The binder covers a largely helical surface of a YokE-like PH domain-containing protein from Chryseobacterium, where nonpolar side chains lie among charged ones and adjoining loops. All structures and binding effects described here are computed estimates that have yet to be tested by experiment.

Target sequence: MKNIKPNFIEAKFRRSKLMLDKTKLWKTIDILKQQVISSKINLEYDEKELICFYNYDYWWLFTTKNLIVNDNKSLLYISLFEISKIDLPANIKNINHPEAYIDIYFQDKKVKLQLEKFSWPIMIEILKFVTPAKIIIK

Starting minibinder, 66 residues: SREKELIRELVREAREIAKSRDPEYREEIIFIINVLKLYIKYIDLSEDLRKVFRSALRELEEILRE

Predicted structure:
């Protein structure tokens, strides 16, 4: 099993240098938000938090092993190794469109992952680095 | 603008990586190149920003040829 090195992923995100409002390195996120998220999840002993998108009732946490998604009603663990395909819908290109999302395929399931506007190029390149997924951009 | 300054810093960092003889410098520069390509191709940037991104991309590709 390939071990993901946290500092490499954190450095890649930091090097993007684009100012994002809702997407941040875990270690820079407000402690109260960290506590809310930490109270709801269980991580393995060698699993490290890396990048977090936080929008109150909807958040996701990218770790060295999982993408953990909280949608108001459910908490979903997606193993990075099991992600097989990522689709970018055509509307992700529209700078004026209020919604940005990508479709994550894992096992026999599909989930829509909300992304902060302008973050998707960085997140896609990170996901290419750490998952076996085929990336499809229309 | 702030976006232009950030791109210039990104290119400066890539040049420092290339100088450092880090054994993985090509992978790090390729990562940056791929991010810029996605912005140029798929994001509706202002023409001013698009020119800055294209210039940065050319400079980074030149570093890889060295």
């Amino acid at each position: 099993m390939k071990n993901i090195k946290p500092n490499f992923i954190e450095a890649k995100f930091r090097r993007s240098k684009l100012m994002l409002d809702k997407t941040k390195l875990w270690k820079t996120i407000d402690i109260l938000k960290q506590q809310v998220i930490s109270s709801k999840i269980n991580l393995e002993y060698d699993e490290k938090e890396l990048i977090c998108f936080y929008n109150y009732d909807y958040w996701w946490l990218f770790t060295t092993k999982n993408l953990i998604v909280n949608d108001n009603k459910s908490l979903l663990y997606i193993s990075l190794f099991e992600i097989s395909k990522i689709d970018l819908p055509a509307n992700i290109k529209n700078i004026n469109h209020p919604e940005a999302y990508i479709d994550i395929y894992f096992q026999d399931k599909k989930v829509k992952l909300q992304l902060e506007k302008f973050s998707w190029p960085i997140m896609i390149e990170i996901l290419k680095f750490v998952t076996p997924a085929k990336i499809i951009i229309k | 603008s702030r976006e232009k300054e950030l791109i210039r810093e990104l290119v400066r960092e890539a040049r420092e990586i290339a100088k450092s003889r880090d054994p993985e410098y090509r992978e790090e520069i390729i990562f940056i190149i791929n991010v810029l390509k996605l912005y140029i191709k798929y994001i509706d940037l202002s023409e001013d920003l698009r020119k800055v991104f294209r210039s940065a991309l050319r400079e980074l590709e030149e570093i890889l040829r060295e």

The binder's first helix initially lies against target Arg15, while its second runs across target Trp120, Pro121 and Glu125. Each trial makes one substitution in the running best, at first the starting design.

Trial 1 makes F31W in the second helix, where binder Phe31 rests against target Lys12, Glu125 and Ile126. The prediction classes it as strongly affinity-reducing. No reliable bound arrangement emerges, which suggests that the larger indole does not fit the space occupied by the phenyl ring.

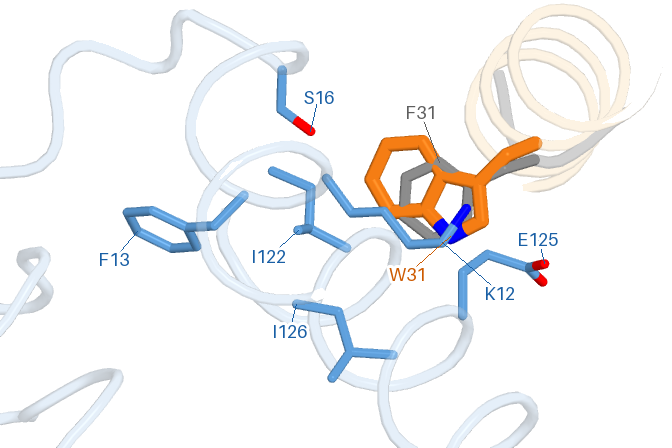
F31W, with the old side chain in gray, the new one in orange and target residues, including Lys12, Glu125 and Ile126, in blue. Dashes in these pictures mark polar contacts in a single prediction; a bond that most other predictions lack is treated as absent in the text.

Trial 2 examines Y42R at the end of the second helix, where the tyrosine contacts target Lys93, Trp120 and Ile137. Predicted binding is greatly diminished. The binder cannot be placed with confidence, perhaps because a charged group is ill suited to these largely nonpolar contacts.

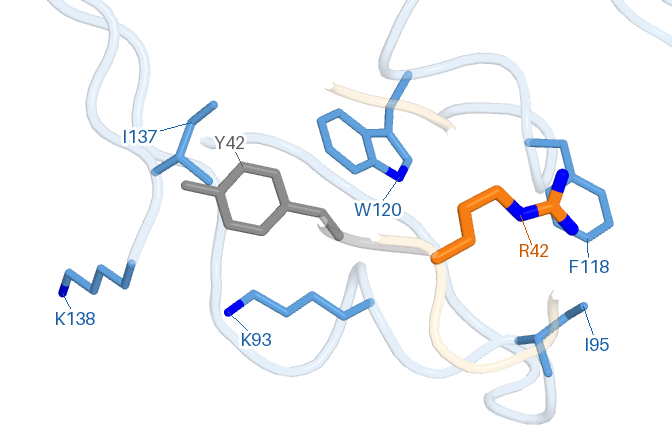
Y42R laid onto the earlier design's pose, near target Lys93, Trp120 and Ile137.

Trial 3 checks Y42M, replacing the same ring with a flexible, nonpolar chain. In silico it looks about even, and the tyrosine stays. Binder Met42 touches target Lys93, Ile95 and Phe118, while binder Ile43 trades its packing against target Phe118 and Trp120 for a backbone hydrogen bond with Lys93. The new contacts apparently offset those lost.

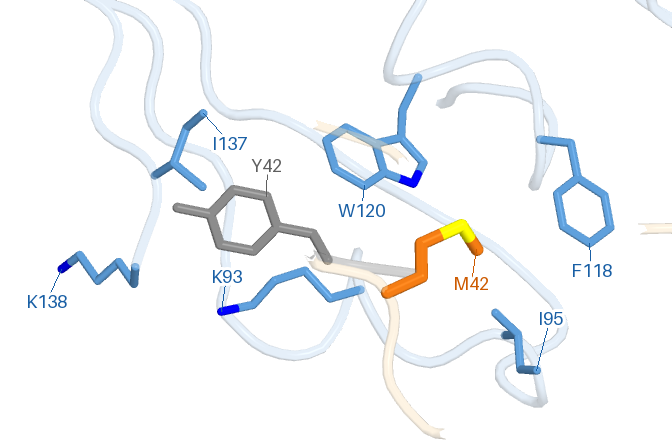
Y42M among target Lys93, Ile95, Phe118 and Trp120.

Trial 4 introduces N34K in the second helix, where the asparagine lies against target Glu125. It is classed as affinity-neutral in the prediction and is not kept. The lysine touches the same glutamate without forming a salt bridge, which may be why the complementary charge adds nothing evident.

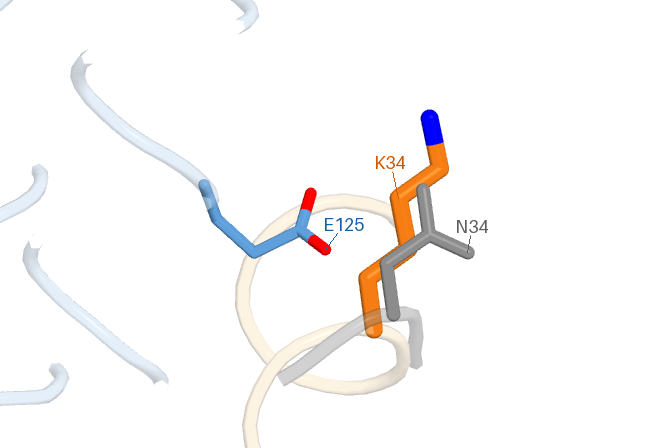
N34K beside target Glu125.

Trial 5 examines Y42D, putting a short acid in place of the ring that meets target Lys93, Trp120 and Ile137. Modelled binding falls sharply, and no dependable pose is found. With methionine tolerated and both charges disfavored, the position appears to need an uncharged side chain with substantial nonpolar surface.

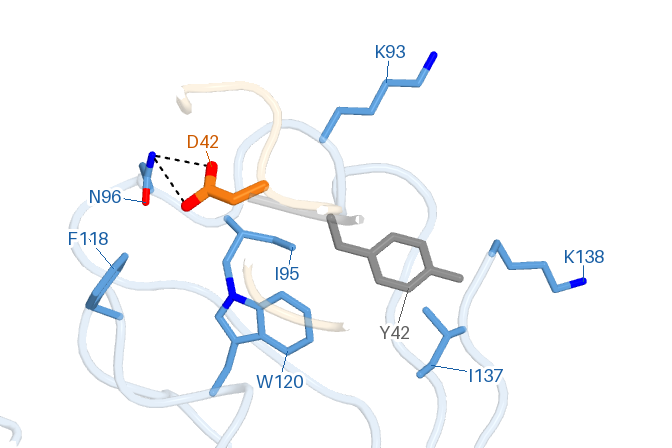
Y42D with target Lys93, Trp120 and Ile137.

Trial 6 checks I30Q, at a second-helix position with no consistent target contact. It looks like an upgrade in predicted binding and enters the running best. The glutamine makes no consistent contact either, so the interface does not explain the gain; a polar residue may simply suit this spot on the binder.

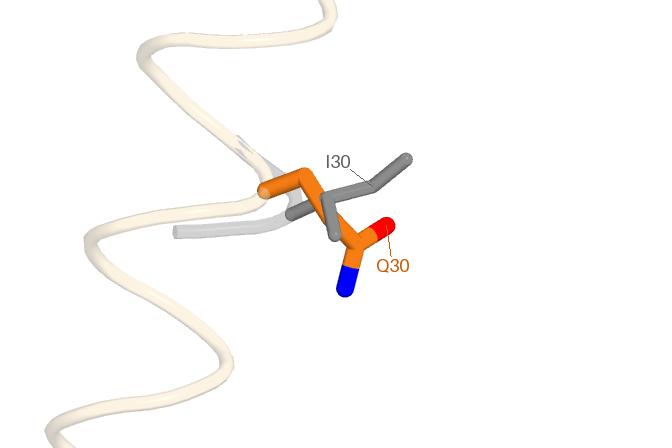
I30Q, with no target residue near enough to be drawn.

Trial 7 makes L38R in the second helix, where the leucine sits on target Trp120, Pro121 and Glu125. The computed classification is affinity-reducing. The arginine keeps those contacts and forms a salt bridge with Glu125, and binder Tyr39 gains contact with target Leu18. However, the new charge lies close to target Lys128, and repulsion plausibly outweighs these additions.

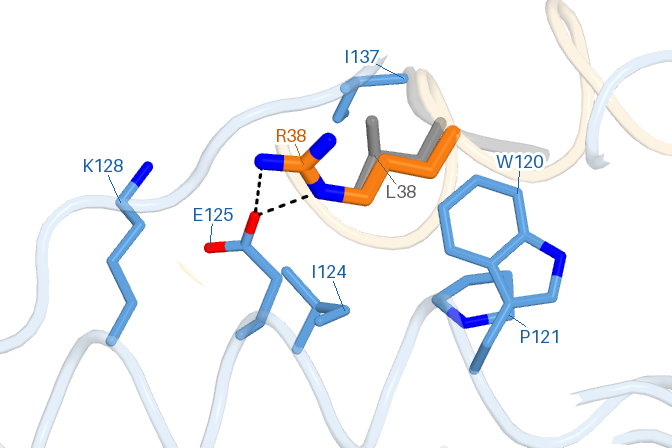
L38R near target Trp120, Pro121, Glu125 and Lys128.

Trial 8 examines V35R, at a second-helix valine that touches target Ser16, Ile122 and Glu125 in the running best. Binding is predicted to be much weaker. No well-defined complex results, probably because a long, charged chain cannot be accommodated where a compact nonpolar one sat.

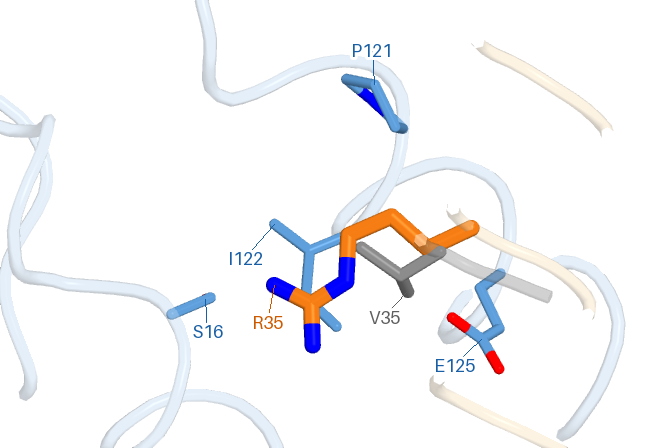
V35R among target Ser16, Pro121, Ile122 and Glu125.

Trial 9 checks E27F, where the second-helix glutamate lies against target Phe129. Computationally, it looks like a large downgrade. The new ring finds no lasting partner. Binder Glu3 loses target Met19, binder Ile43 exchanges target Phe118 for Ile95, and binder Glu13 gains a salt bridge with target Lys17. These scattered changes suggest that the binder shifts unfavorably.

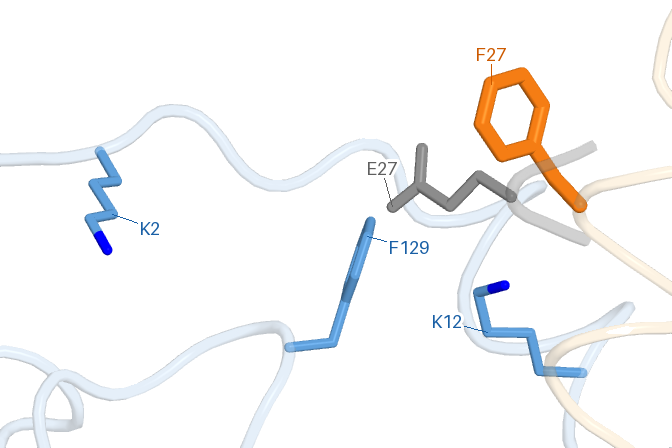
E27F with target Lys2, Lys12 and Phe129.

Trial 10 introduces I17L in the first helix, where the isoleucine contacts target Arg15. It is classed as affinity-enhancing in the prediction and is carried forward with I30Q. The leucine still meets Arg15, and binder Tyr39 gains contact with target Leu18. Leucine's greater helix propensity or different branching may help seat the binder.

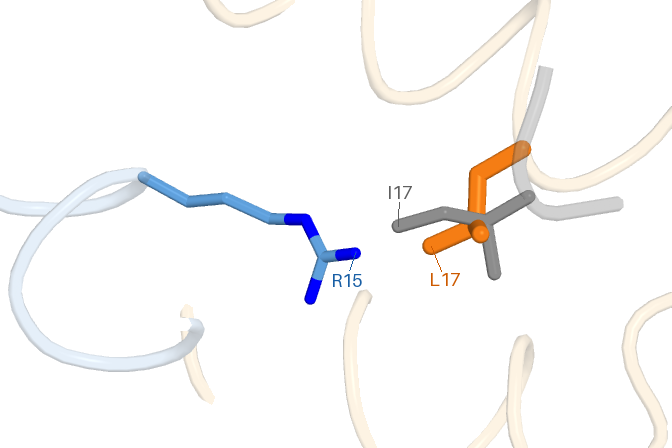
I17L beside target Arg15.

Trial 11 examines Y39M in the second helix, where the tyrosine touches target Leu18 and Pro121 and hydrogen-bonds to the backbone of target Phe118. Computed binding is greatly diminished. Methionine retains only Pro121. Despite new contacts with target Ile124 and Lys93 elsewhere, binder Glu27 loses target Phe129, binder Tyr42 loses target Trp120, and binder Asn34 loses a hydrogen bond to target Glu125. The ring and its hydroxyl probably hold this helix in position.

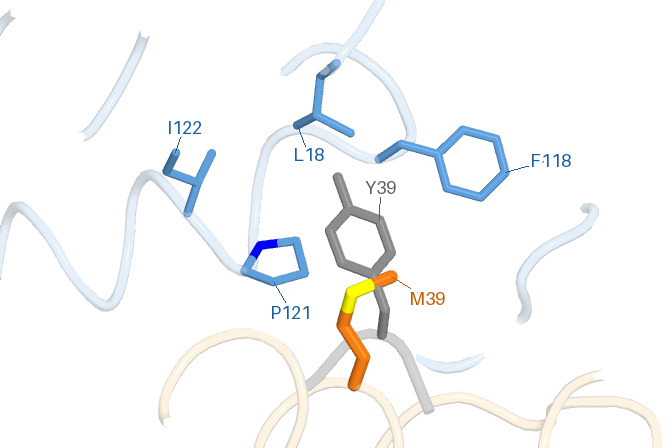
Y39M among target Leu18, Phe118, Pro121 and Ile122.

Trial 12 checks L6A, shortening a first-helix leucine that rests on target Leu18 and Met19. In silico it looks like an improvement, and it joins the running best. Alanine only grazes those residues, and binder Asn34 loses its hydrogen bond to target Glu125. However, binder Arg2 gains a salt bridge with target Asp21, and binder Ile43 reaches target Lys93. Less bulk may let the helix settle more favorably against the target loop.

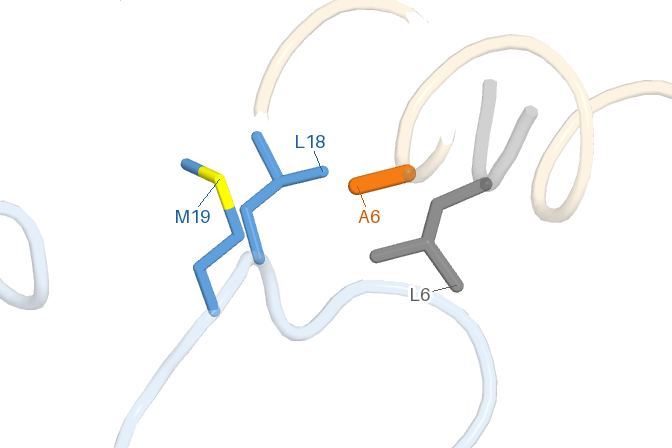
L6A beside target Leu18 and Met19.

Trial 13 makes L38V at the leucine lying on target Trp120, Pro121 and Glu125. The predicted effect is strongly affinity-reducing. Valine touches the same residues, but binder Val35 loses target Pro121 and binder Ile43 loses target Lys93. Taken with L38R, this suggests a need for both leucine's reach and its nonpolar character.

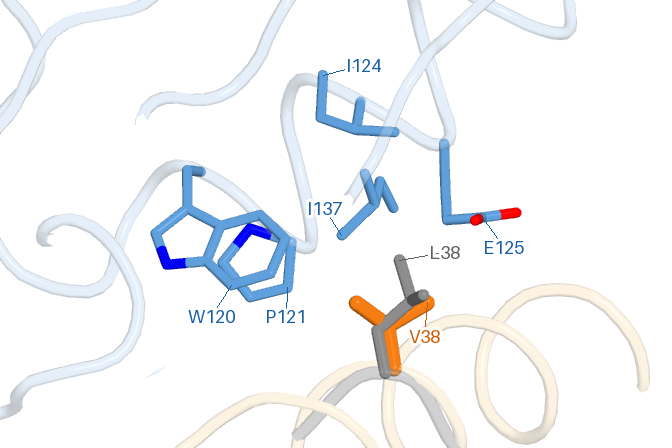
L38V with target Trp120, Pro121 and Glu125.

Trial 14 examines L10Y in the first helix, where the leucine now only brushes target Arg15, Ser16 and Leu18. Expected binding is diminished. The tyrosine settles against Arg15, but binder Leu17 loses that contact, binder Ile7 leaves target Leu18, and the salt bridge from binder Arg2 to target Asp21 breaks. The larger ring may push the helix away.

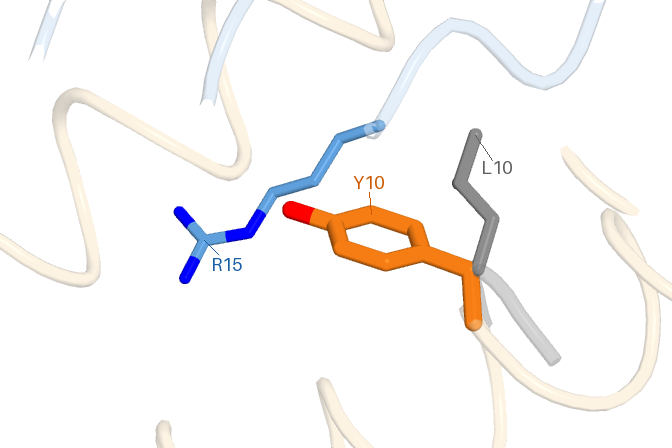
L10Y near target Arg15, with the old binder laid onto the new pose.

Trial 15 checks E9R, reversing the charge of a first-helix residue that has no regular target partner. It looks like a gain in modelled binding and is retained. The arginine hydrogen-bonds to the backbone of target Lys17, a likely source of the benefit, since it is longer than glutamate and can donate hydrogen bonds.

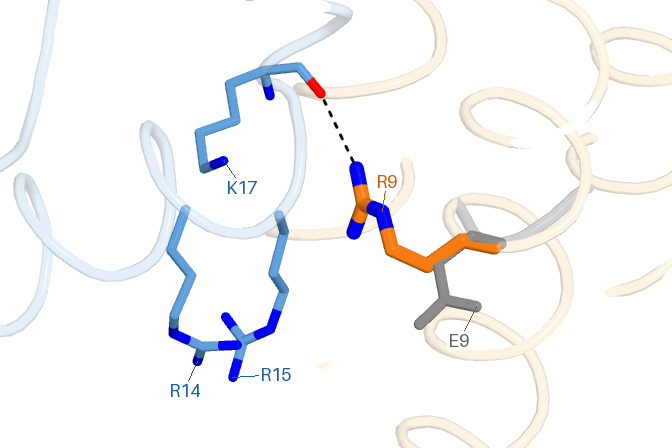
E9R with target Arg14, Arg15 and Lys17.

Trial 16 introduces D44N in the loop after the second helix, where the aspartate makes only glancing contact with target Lys93 and Ile95. It is computed to be affinity-neutral and is not adopted. Asparagine touches them just as lightly, so the charge seems to matter little here.

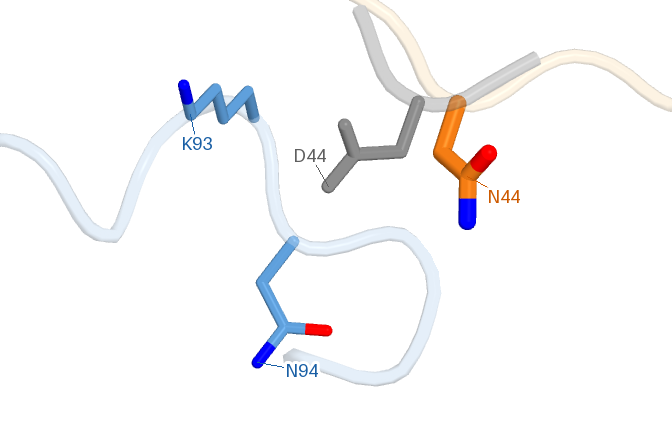
D44N near target Lys93 and Asn94.

Trial 17 examines L17K at the first-helix leucine that lies against target Arg15. Predicted binding drops steeply. The lysine keeps that contact but brings two positive charges together, and binder Glu28 loses its salt bridge with target Lys12. Repulsion is the likely cause, as both isoleucine and leucine are accommodated here.

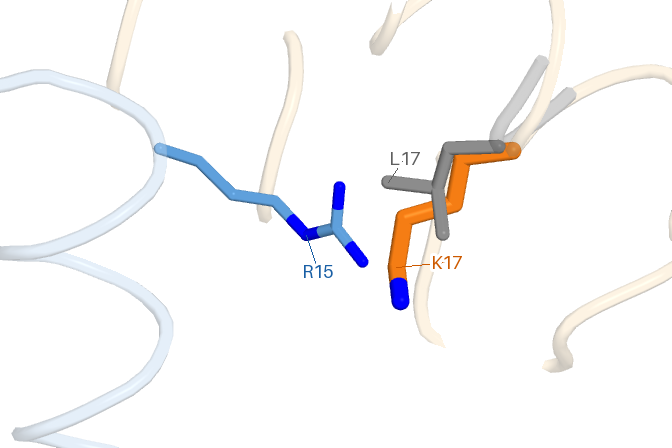
L17K beside target Arg15.

The best design overall combines L6A, E9R, I17L and I30Q. It is predicted to bind far better than the starting design, with a confidently modelled interface.

Final sequence: SREKEAIRRLVREARELAKSRDPEYREEIQFIINVLKLYIKYIDLSEDLRKVFRSALRELEEILRE

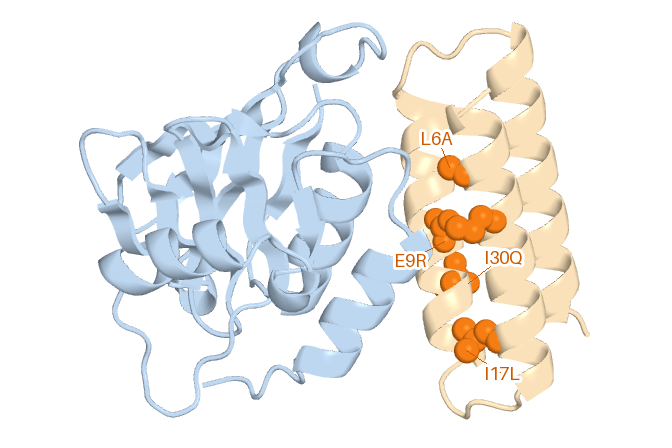
The final complex, with the target in pale blue, the binder in pale orange and the side chains changed by L6A, E9R, I17L and I30Q as orange spheres.

The predictions favor a binder whose second helix carries the interface through closely fitted, uncharged side chains. Phe31, Val35 and Leu38 cover the target helix from Trp120 to Ile126, Tyr39 supplies both a ring and a hydrogen bond to the target backbone, and position 42 accepts tyrosine or methionine. Nearby, binder Glu27 and Glu28 pair with target Lys12, and Glu28 also with target Arg15. On the first helix, the predictions prefer a small residue at position 6, arginine at 9 to reach the target backbone, and leucine at 10 and 17. Away from the contacts, glutamine is preferred to isoleucine at 30.

They disfavor larger aromatic side chains at binder positions 10, 27 and 31, shortening Leu38, and giving up the ring and hydroxyl of Tyr39. They also weigh against positive charge at 17, 35 and 38 and either charge at 42, even where an oppositely charged target residue lies close by.